Design review of an antibody Fv against a Caulobacteraceae endonuclease domain-containing protein

The target was an endonuclease domain-containing protein from Caulobacteraceae: MPEVLVWQALRGGRLVGRRFRRQHPVGPYILDFYCDELQLAVEIDGHSHDHPDRIAHDQRRTGWLNRQGVQMIRLAARDVLADMDGALGIIRRTVGR

The starting Fv, numbered sequentially along its heavy (H:) and light (L:) chains, was: VH: EVQLVESGGGLVQPGKSLKLSCEASGFIFWAFAMHWVRQAPGRGLESVAYINRDGSTTKYADAVKGRFTVSRDNAKNLLFLQMNILKSEDTAMYYCARLKLKSAYWGQGTMVTVSS VL: DIQMTQSPSSLPASLGDRVTINCQASQDIEKALNWYQQKPGKAPKLLIYYASKLADGVPSRFSGSGSGRDSSFTISSLESEDIGSYYCQQDYDEFRTFGPGTKLEIK

The two are predicted to dock like this:
Amino acid sequence: MPEVLVWQALRGGRLVGRRFRRQHPVGPYILDFYCDELQLAVEIDGHSHDHPDRIAHDQRRTGWLNRQGVQMIRLAARDVLADMDGALGIIRRTVGR
Amino acid sequence: EVQLVESGGGLVQPGKSLKLSCEASGFIFWAFAMHWVRQAPGRGLESVAYINRDGSTTKYADAVKGRFTVSRDNAKNLLFLQMNILKSEDTAMYYCARLKLKSAYWGQGTMVTVSS
Amino acid sequence: DIQMTQSPSSLPASLGDRVTINCQASQDIEKALNWYQQKPGKAPKLLIYYASKLADGVPSRFSGSGSGRDSSFTISSLESEDIGSYYCQQDYDEFRTFGPGTKLEIK
Repeated sequence: MPEVLVWQALRGGRLVGRRFRRQHPVGPYILDFYCDELQLAVEIDGHSHDHPDRIAHDQRRTGWLNRQGVQMIRLAARDVLADMDGALGIIRRTVGR
Repeated sequence: EVQLVESGGGLVQPGKSLKLSCEASGFIFWAFAMHWVRQAPGRGLESVAYINRDGSTTKYADAVKGRFTVSRDNAKNLLFLQMNILKSEDTAMYYCARLKLKSAYWGQGTMVTVSS
Repeated sequence: DIQMTQSPSSLPASLGDRVTINCQASQDIEKALNWYQQKPGKAPKLLIYYASKLADGVPSRFSGSGSGRDSSFTISSLESEDIGSYYCQQDYDEFRTFGPGTKLEIK
């Protein structure tokens, strides 16, 4: 649900004038939303009580993506549902630099 | 199209300094880490310096640490390499490069010759 | 720094030959290994990324394999335009490093 809301804001370059892809593969990983022109990934995180194995996997994934030059924006699903404009504002500020 | 154009090379005496520039176009420069790579005549490729997208992280080859400084001006789409205390072993073609997964773009290089 | 080695350093071969170049890293780099071709007087060109994936526009006669510390690059049938130097390069670390190169020559 929050993934759908964020996609509706991103698709067709609506939010930041740049094309995002959904479920985009980068190496061994799949990114929720990815803009190749900016090397920018946007991820919707719904996990509240992570198991240690999930935390370790996420750290390896983030480290690998950073070494490839991918910038990661993680949005909590609850924040998207509670304040969509605020969540989208994080994306705009990152792109607007 | 992605273009990287290096400048600032030339003949210089040992112990002197030189500053290289790279002008980037055709991509969103501030979104990418950038690299300097050199190649001595008849020799292989050697990474010299790395700088992340906002310049907060830099890394260097051991041979140049303390002598070379990489920097960038994201407003002007410029990458720089300040080379101090030049040595004859620094003689090389210097390339500006954008090295990302699936693609690599290189400039045509600028030649630095360090000789008495 | 992650140190890279290559073998052989020079490789004379005939047209139509199958050519293999090996690369070894000083540590486990998983599949974070790329292959470049460099023609004399030109900037390097990316051929293979992520150990085995072809870059856009690269002919299928080029291939790569490997994981961990050991990787290899193969040309299935050598063509005259394949003459040049070949470099492996790790991108496991933000500071990329290259192998010393393999010069491919027609004998």

All structures and effects on binding here are a prediction model's presumably reasonable guesses, not measurements.

1. The call for H:Ile28Leu/H:Arg53Lys was that predicted binding fell far below that of the starting design, which remained the reference. H:Ile28 had packed against target Arg18, Glu37 and Leu38, while H:Arg53 had hydrogen-bonded to target Gln71 and the Gly69 backbone. The variant could not be placed reliably, so neither substitution could be singled out.

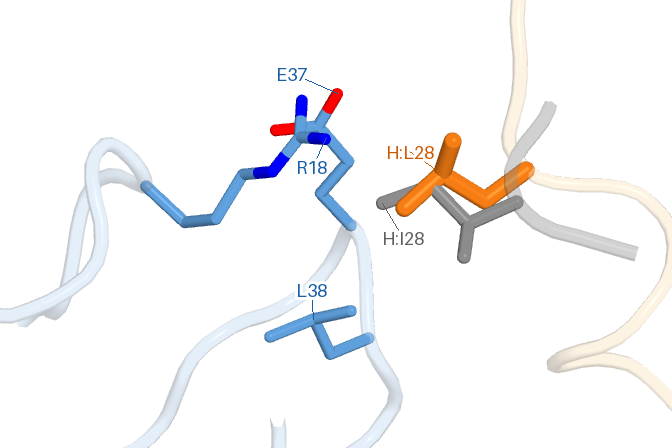
H:Ile28Leu is shown with the old side chain in gray, the new one in orange, and target Arg18, Glu37 and Leu38 in blue. Each close-up shows one of several predicted models, with close polar atoms joined by dashes; the text counts only contacts that most of the models share.

2. Against the target, the H:Asp54Leu/H:Leu101Ala form was predicted to perform far worse than the reference. H:Asp54 in CDR-H2 had made no lasting contact, whereas H:Leu101 in CDR-H3 had rested on target Val26 and Trp64. Alanine may have been too small to cover that hydrophobic patch, but there was no dependable pose or single substitution to confirm it.

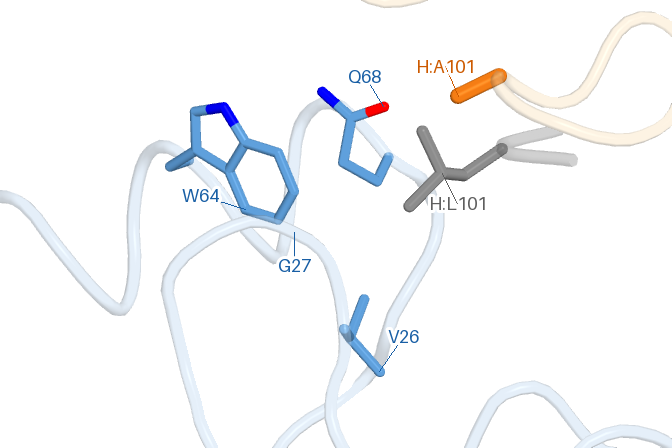
H:Leu101Ala is shown with target Val26, Gly27, Trp64 and Gln68.

3. For L:Asp91Phe, the computed consequence was that binding improved. This CDR-L3 position kept its backbone hydrogen bond to target Gln68 and now packed against that residue too. Elsewhere, H:Lys100 gained packing with target Gln39, and L:Tyr50 lost it with target Trp64. Either the added packing or the removal of a charge at the interface may have helped. The variant became the reference.

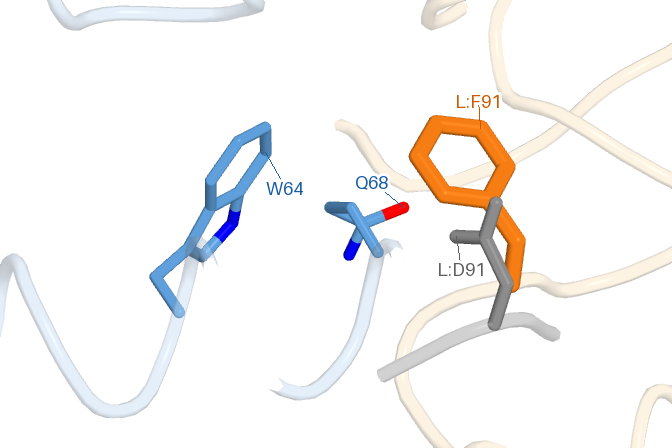
L:Asp91Phe is shown with target Trp64 and Gln68.

4. The predicted effect of L:Glu94Arg/L:Arg96Tyr was weaker binding. In CDR-L3, L:Glu94 had packed against target Arg67, and L:Arg96 had hydrogen-bonded to its backbone. Their replacements only grazed the target, and the L:Phe91 backbone lost its bond to target Gln68. A looser hold on this helix probably explained the decline, and the pair was dropped.

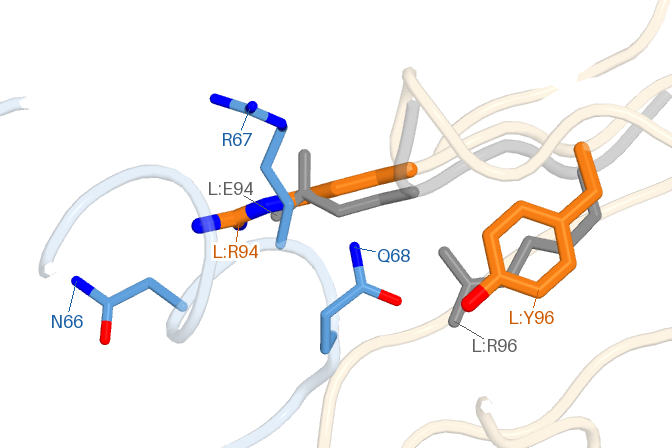
L:Glu94Arg/L:Arg96Tyr is shown with target Asn66, Arg67 and Gln68.

5. The call for H:Ile28Leu/H:Arg53Pro/H:Asp54Tyr/L:Tyr92Ile was that modelled binding went sharply down. No reliable pose emerged. Proline could not have reproduced the side-chain hydrogen bonds of H:Arg53 and may have distorted CDR-H2. However, H:Ile28Leu had also been present in step 1, and the L:Tyr92 backbone had bonded to target Arg67, so the cause stayed open.

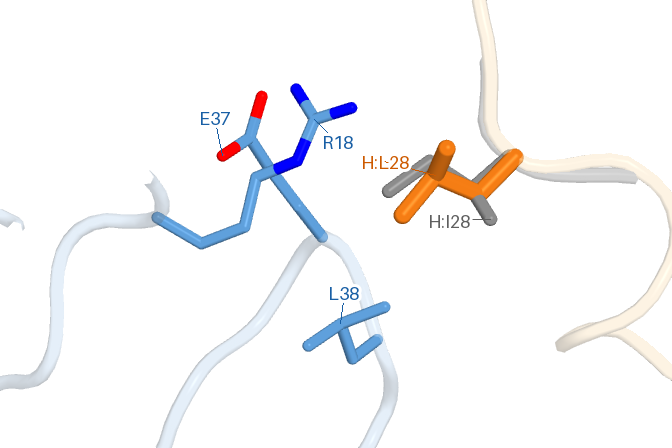
H:Ile28Leu is overlaid on the reference pose, with target Arg18, Glu37 and Leu38.

6. The H:Phe32Arg/H:Ala33Glu/H:Lys100Arg/L:Tyr92Asp form was predicted to perform on a par with the reference. H:Phe32 had packed against target Glu37 and Gln39. In the variant, H:Arg32 and H:Arg100 both formed salt bridges with target Asp36, H:Arg32 and H:Glu33 hydrogen-bonded to target Gln39, and L:Asp92 bonded to target Trp64. The cost of stripping water from the new charges may have cancelled the benefit of these bonds. The set was not carried forward.

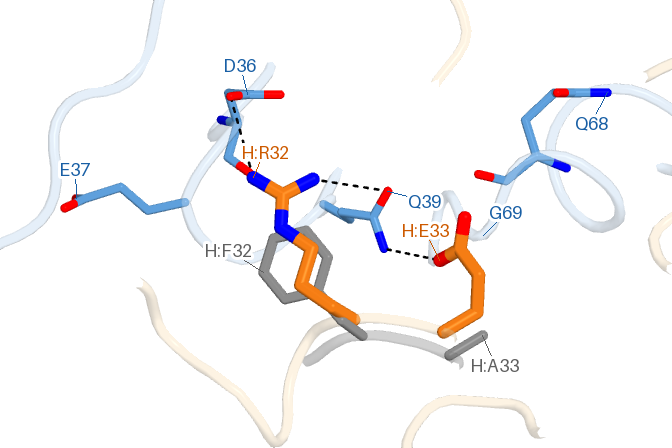
H:Phe32Arg/H:Ala33Glu is shown with target Asp36, Glu37, Gln39, Gln68 and Gly69.

7. For H:Ala31Ser/H:Arg53Lys, the computed consequence was that binding worsened. Serine preserved alanine's contacts with target Leu38 and Gln39. Lysine still reached the target Gly69 backbone but lost the bond to Gln71, and H:Trp30 slipped off target Val95. Arginine's broad guanidinium group can bridge separate acceptors more readily than lysine's amine, which made H:Arg53Lys the likelier cause, though it was not tested alone.

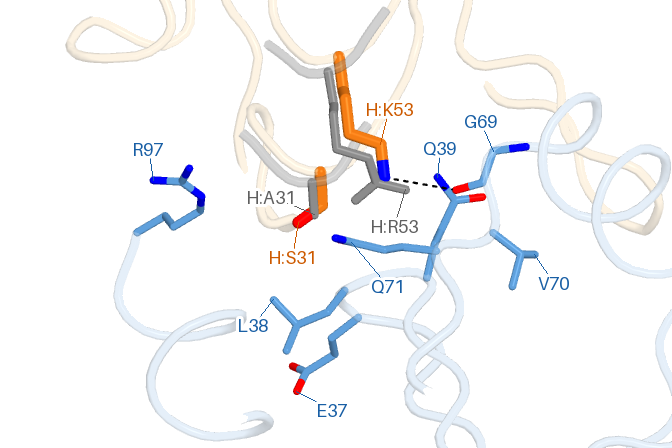
H:Ala31Ser/H:Arg53Lys is shown with target residues including Leu38, Gln39, Gly69 and Gln71.

8. The expected effect of H:Phe32Asn/H:Lys100Arg was stronger binding. H:Asn32 in CDR-H1 traded aromatic packing for a hydrogen bond to target Gln39. H:Arg100 kept the salt bridge to target Asp36 and added bonds to its backbone and to Gln39. H:Arg53 also reached the target Leu38 backbone, while H:Ile28 and H:Trp30 lost some packing. The new pair seemed to suit this polar patch, and both substitutions entered the reference.

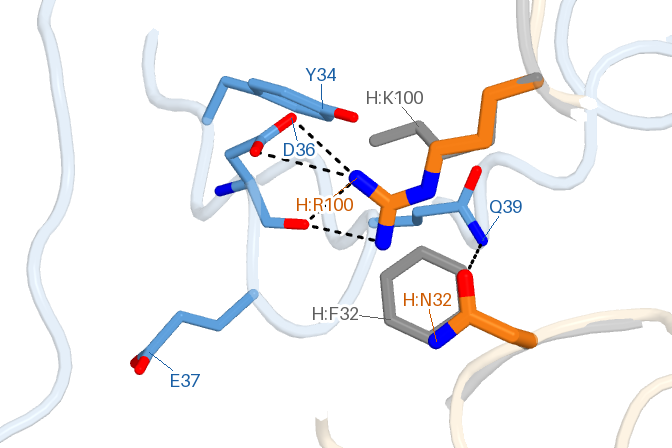
H:Phe32Asn/H:Lys100Arg is shown with target Tyr34, Asp36, Glu37 and Gln39.

9. The call for H:Leu101Tyr/L:Tyr50Val was that predicted binding stayed flat. Where leucine now only brushed the target, H:Tyr101 packed against target Val26, Gly27, Trp64 and Gln68 and bonded to the Gly27 backbone. L:Val50 in CDR-L2, however, gave up tyrosine's contact with target Gly27 and Pro28. Gain and loss plausibly offset each other, and the reference stood.

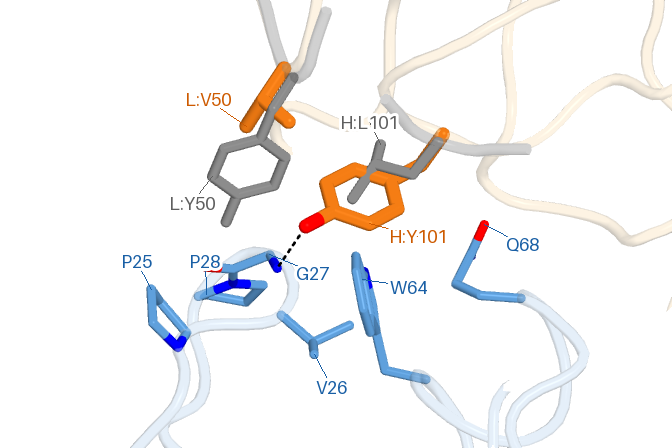
H:Leu101Tyr/L:Tyr50Val is shown with target Pro25, Val26, Gly27, Pro28, Trp64 and Gln68.

10. Against the target, the H:Trp30Asp/H:Ala31Tyr/L:Tyr50Val/L:Arg96Tyr form was modelled as far worse than the reference. It had no trustworthy pose. The substitutions removed the tryptophan lying against target Leu38 and Arg97, put a bulky ring at another position touching Leu38, and took away light-chain side chains contacting target Gly27, Pro28 and Arg67. Any of these could have contributed.

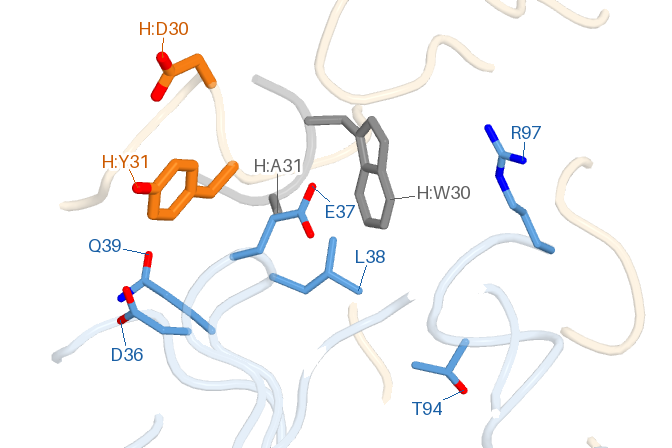
H:Trp30Asp/H:Ala31Tyr is shown with target Asp36, Glu37, Leu38, Gln39, Thr94 and Arg97.

11. With H:Trp30Tyr/L:Phe91Ser, predicted binding worsened. H:Tyr30 still lay against target Leu38 and Arg97, and L:Ser91 kept the backbone bond to target Gln68, but L:Arg96 lost its bond to the target Arg67 backbone. The small serine may have supported the shape of CDR-L3 less well, an indirect effect that its own contacts would not show.

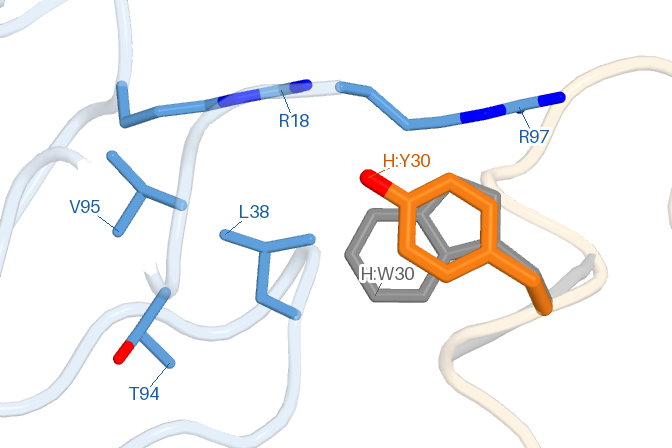
H:Trp30Tyr is shown with target Arg18, Leu38, Thr94, Val95 and Arg97.

12. L:Glu30Val was expected to make binding neither stronger nor weaker. The CDR-L1 glutamate had only skimmed target Trp64, and valine made no persistent contact, although H:Ile28 regained its packing with target Arg18. The position appeared peripheral, and the substitution was not kept.

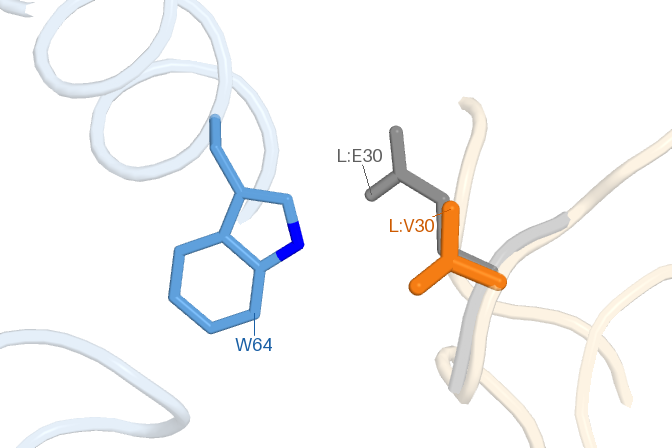
L:Glu30Val is shown with target Trp64.

13. The call for the reversion H:Arg100Lys was that computed binding stayed level. Lysine kept the salt bridge to target Asp36, the bond to its backbone and the packing against Gln39, losing the hydrogen bond to Gln39. Either positive side chain therefore seemed adequate, which pointed to H:Phe32Asn as the main source of the gain in step 8. The reference retained arginine.

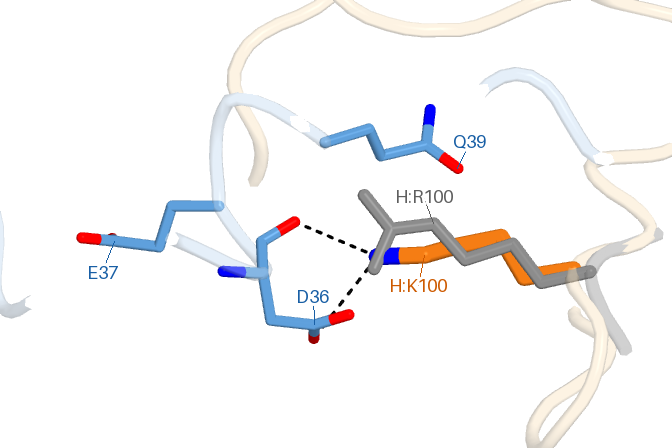
H:Arg100Lys is shown with target Asp36, Glu37 and Gln39.

14. The form carrying H:Trp30Tyr alone was predicted to perform on a par with the reference. Tyrosine stayed against target Leu38 but lost the contact with Arg97, suggesting that an aromatic ring over Leu38 was enough. This also implicated L:Phe91Ser in the decline at step 11. Tryptophan was retained.

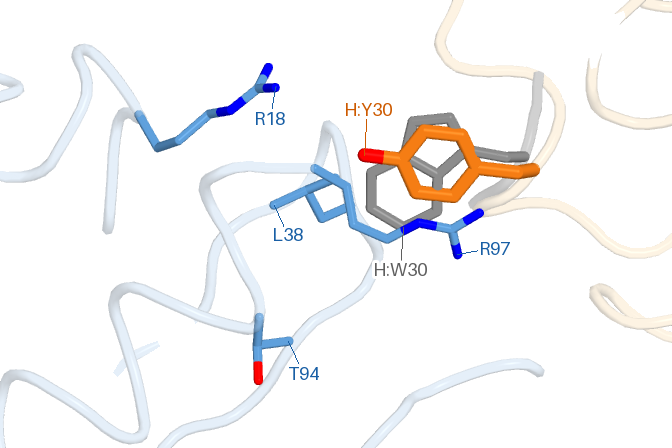
H:Trp30Tyr is shown with target Arg18, Leu38, Thr94 and Arg97.

15. For H:Ala31Gly, the modelled consequence was that binding worsened. Alanine had packed against target Leu38 and bonded through its backbone to Gln39, whereas glycine hardly reached either. Neighbouring H:Asn32 also lost its bond to target Gln39. Removing the methyl group probably both cost packing and loosened CDR-H1, and alanine stayed.

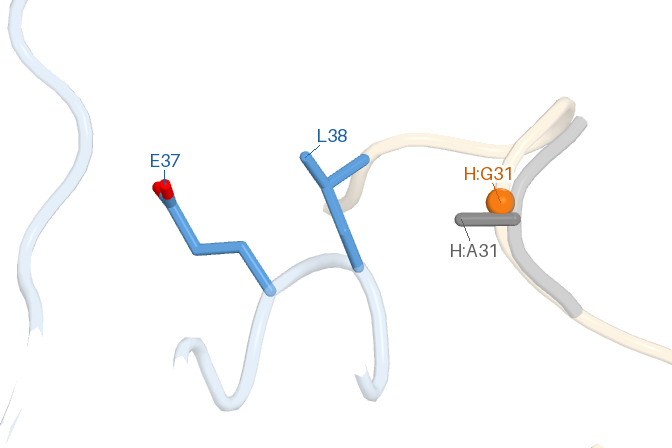
H:Ala31Gly is shown with target Glu37 and Leu38.

16. The predicted effect of H:Leu101Phe/L:Ala32Asn/L:Phe91Thr/L:Glu94Tyr was stronger binding, and the variant became the reference. H:Phe101 replaced leucine's glancing contact with packing against target Val26, Gly27, Trp64 and Gln68, much as tyrosine had in step 9, but with L:Tyr50 intact. L:Asn32 hydrogen-bonded to target Trp64, where alanine had made no stable contact. L:Thr91 kept the backbone bond to target Gln68, and L:Tyr94 extended the packing on target Arg67 to Asn66. H:Ala31 and H:Asn32 lost their bonds to target Gln39, while H:Arg53 gained one to its backbone. Fuller coverage around target Trp64 plausibly drove the gain, but no substitution was isolated.

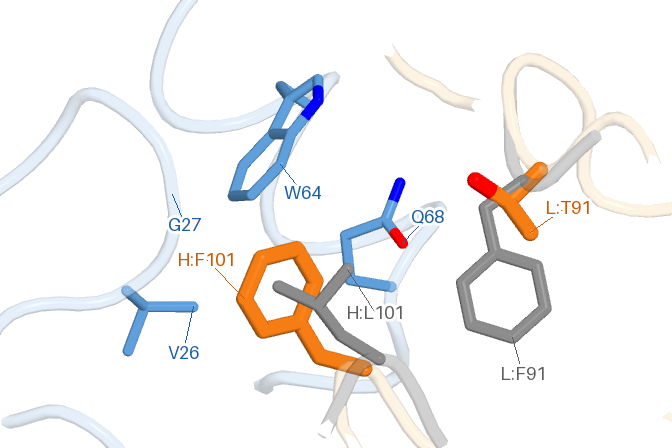
H:Leu101Phe/L:Phe91Thr is shown with target Val26, Gly27, Trp64 and Gln68.

The step 16 design was the best overall, with a confidently modelled interface and far better predicted binding than the start. It carried H:Phe32Asn/H:Lys100Arg/H:Leu101Phe/L:Ala32Asn/L:Asp91Thr/L:Glu94Tyr.

Its sequence was: VH: EVQLVESGGGLVQPGKSLKLSCEASGFIFWANAMHWVRQAPGRGLESVAYINRDGSTTKYADAVKGRFTVSRDNAKNLLFLQMNILKSEDTAMYYCARLRFKSAYWGQGTMVTVSS VL: DIQMTQSPSSLPASLGDRVTINCQASQDIEKNLNWYQQKPGKAPKLLIYYASKLADGVPSRFSGSGSGRDSSFTISSLESEDIGSYYCQQTYDYFRTFGPGTKLEIK

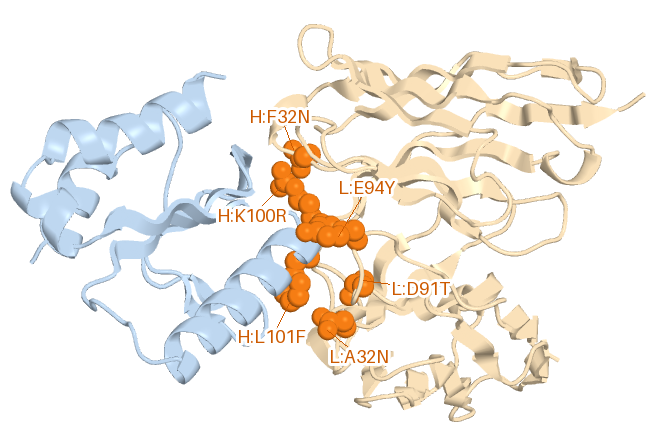
The final complex is shown with the target in pale blue, the binder in pale orange and the side chains that differ from the start as orange spheres.

Along target Asp36 to Gln39, the predictions favored a positive side chain at H:100, asparagine over phenylalanine at H:32, and cover for target Leu38 from H:Ile28, H:Ala31 and an aromatic residue at H:30. They also favored keeping H:Arg53, which linked that stretch to target Gly69 and Gln71. Every variant that replaced it fared worse, though always alongside other substitutions.

Around target Val26 to Pro28 and the Trp64 to Gln68 helix, the favored combination had aromatic rings at H:101, L:50 and L:94, asparagine at L:32, and L:Arg96 bonding to the target backbone. L:91 bonded through its own backbone, and both phenylalanine and threonine appeared there in improved designs.

The predictions argued against glycine at H:31 and probably serine at L:91. Less certainly, they disfavored alanine at H:101 and replacing H:Ile28 or L:Arg96. Extra charged contacts did not by themselves ensure better predicted binding.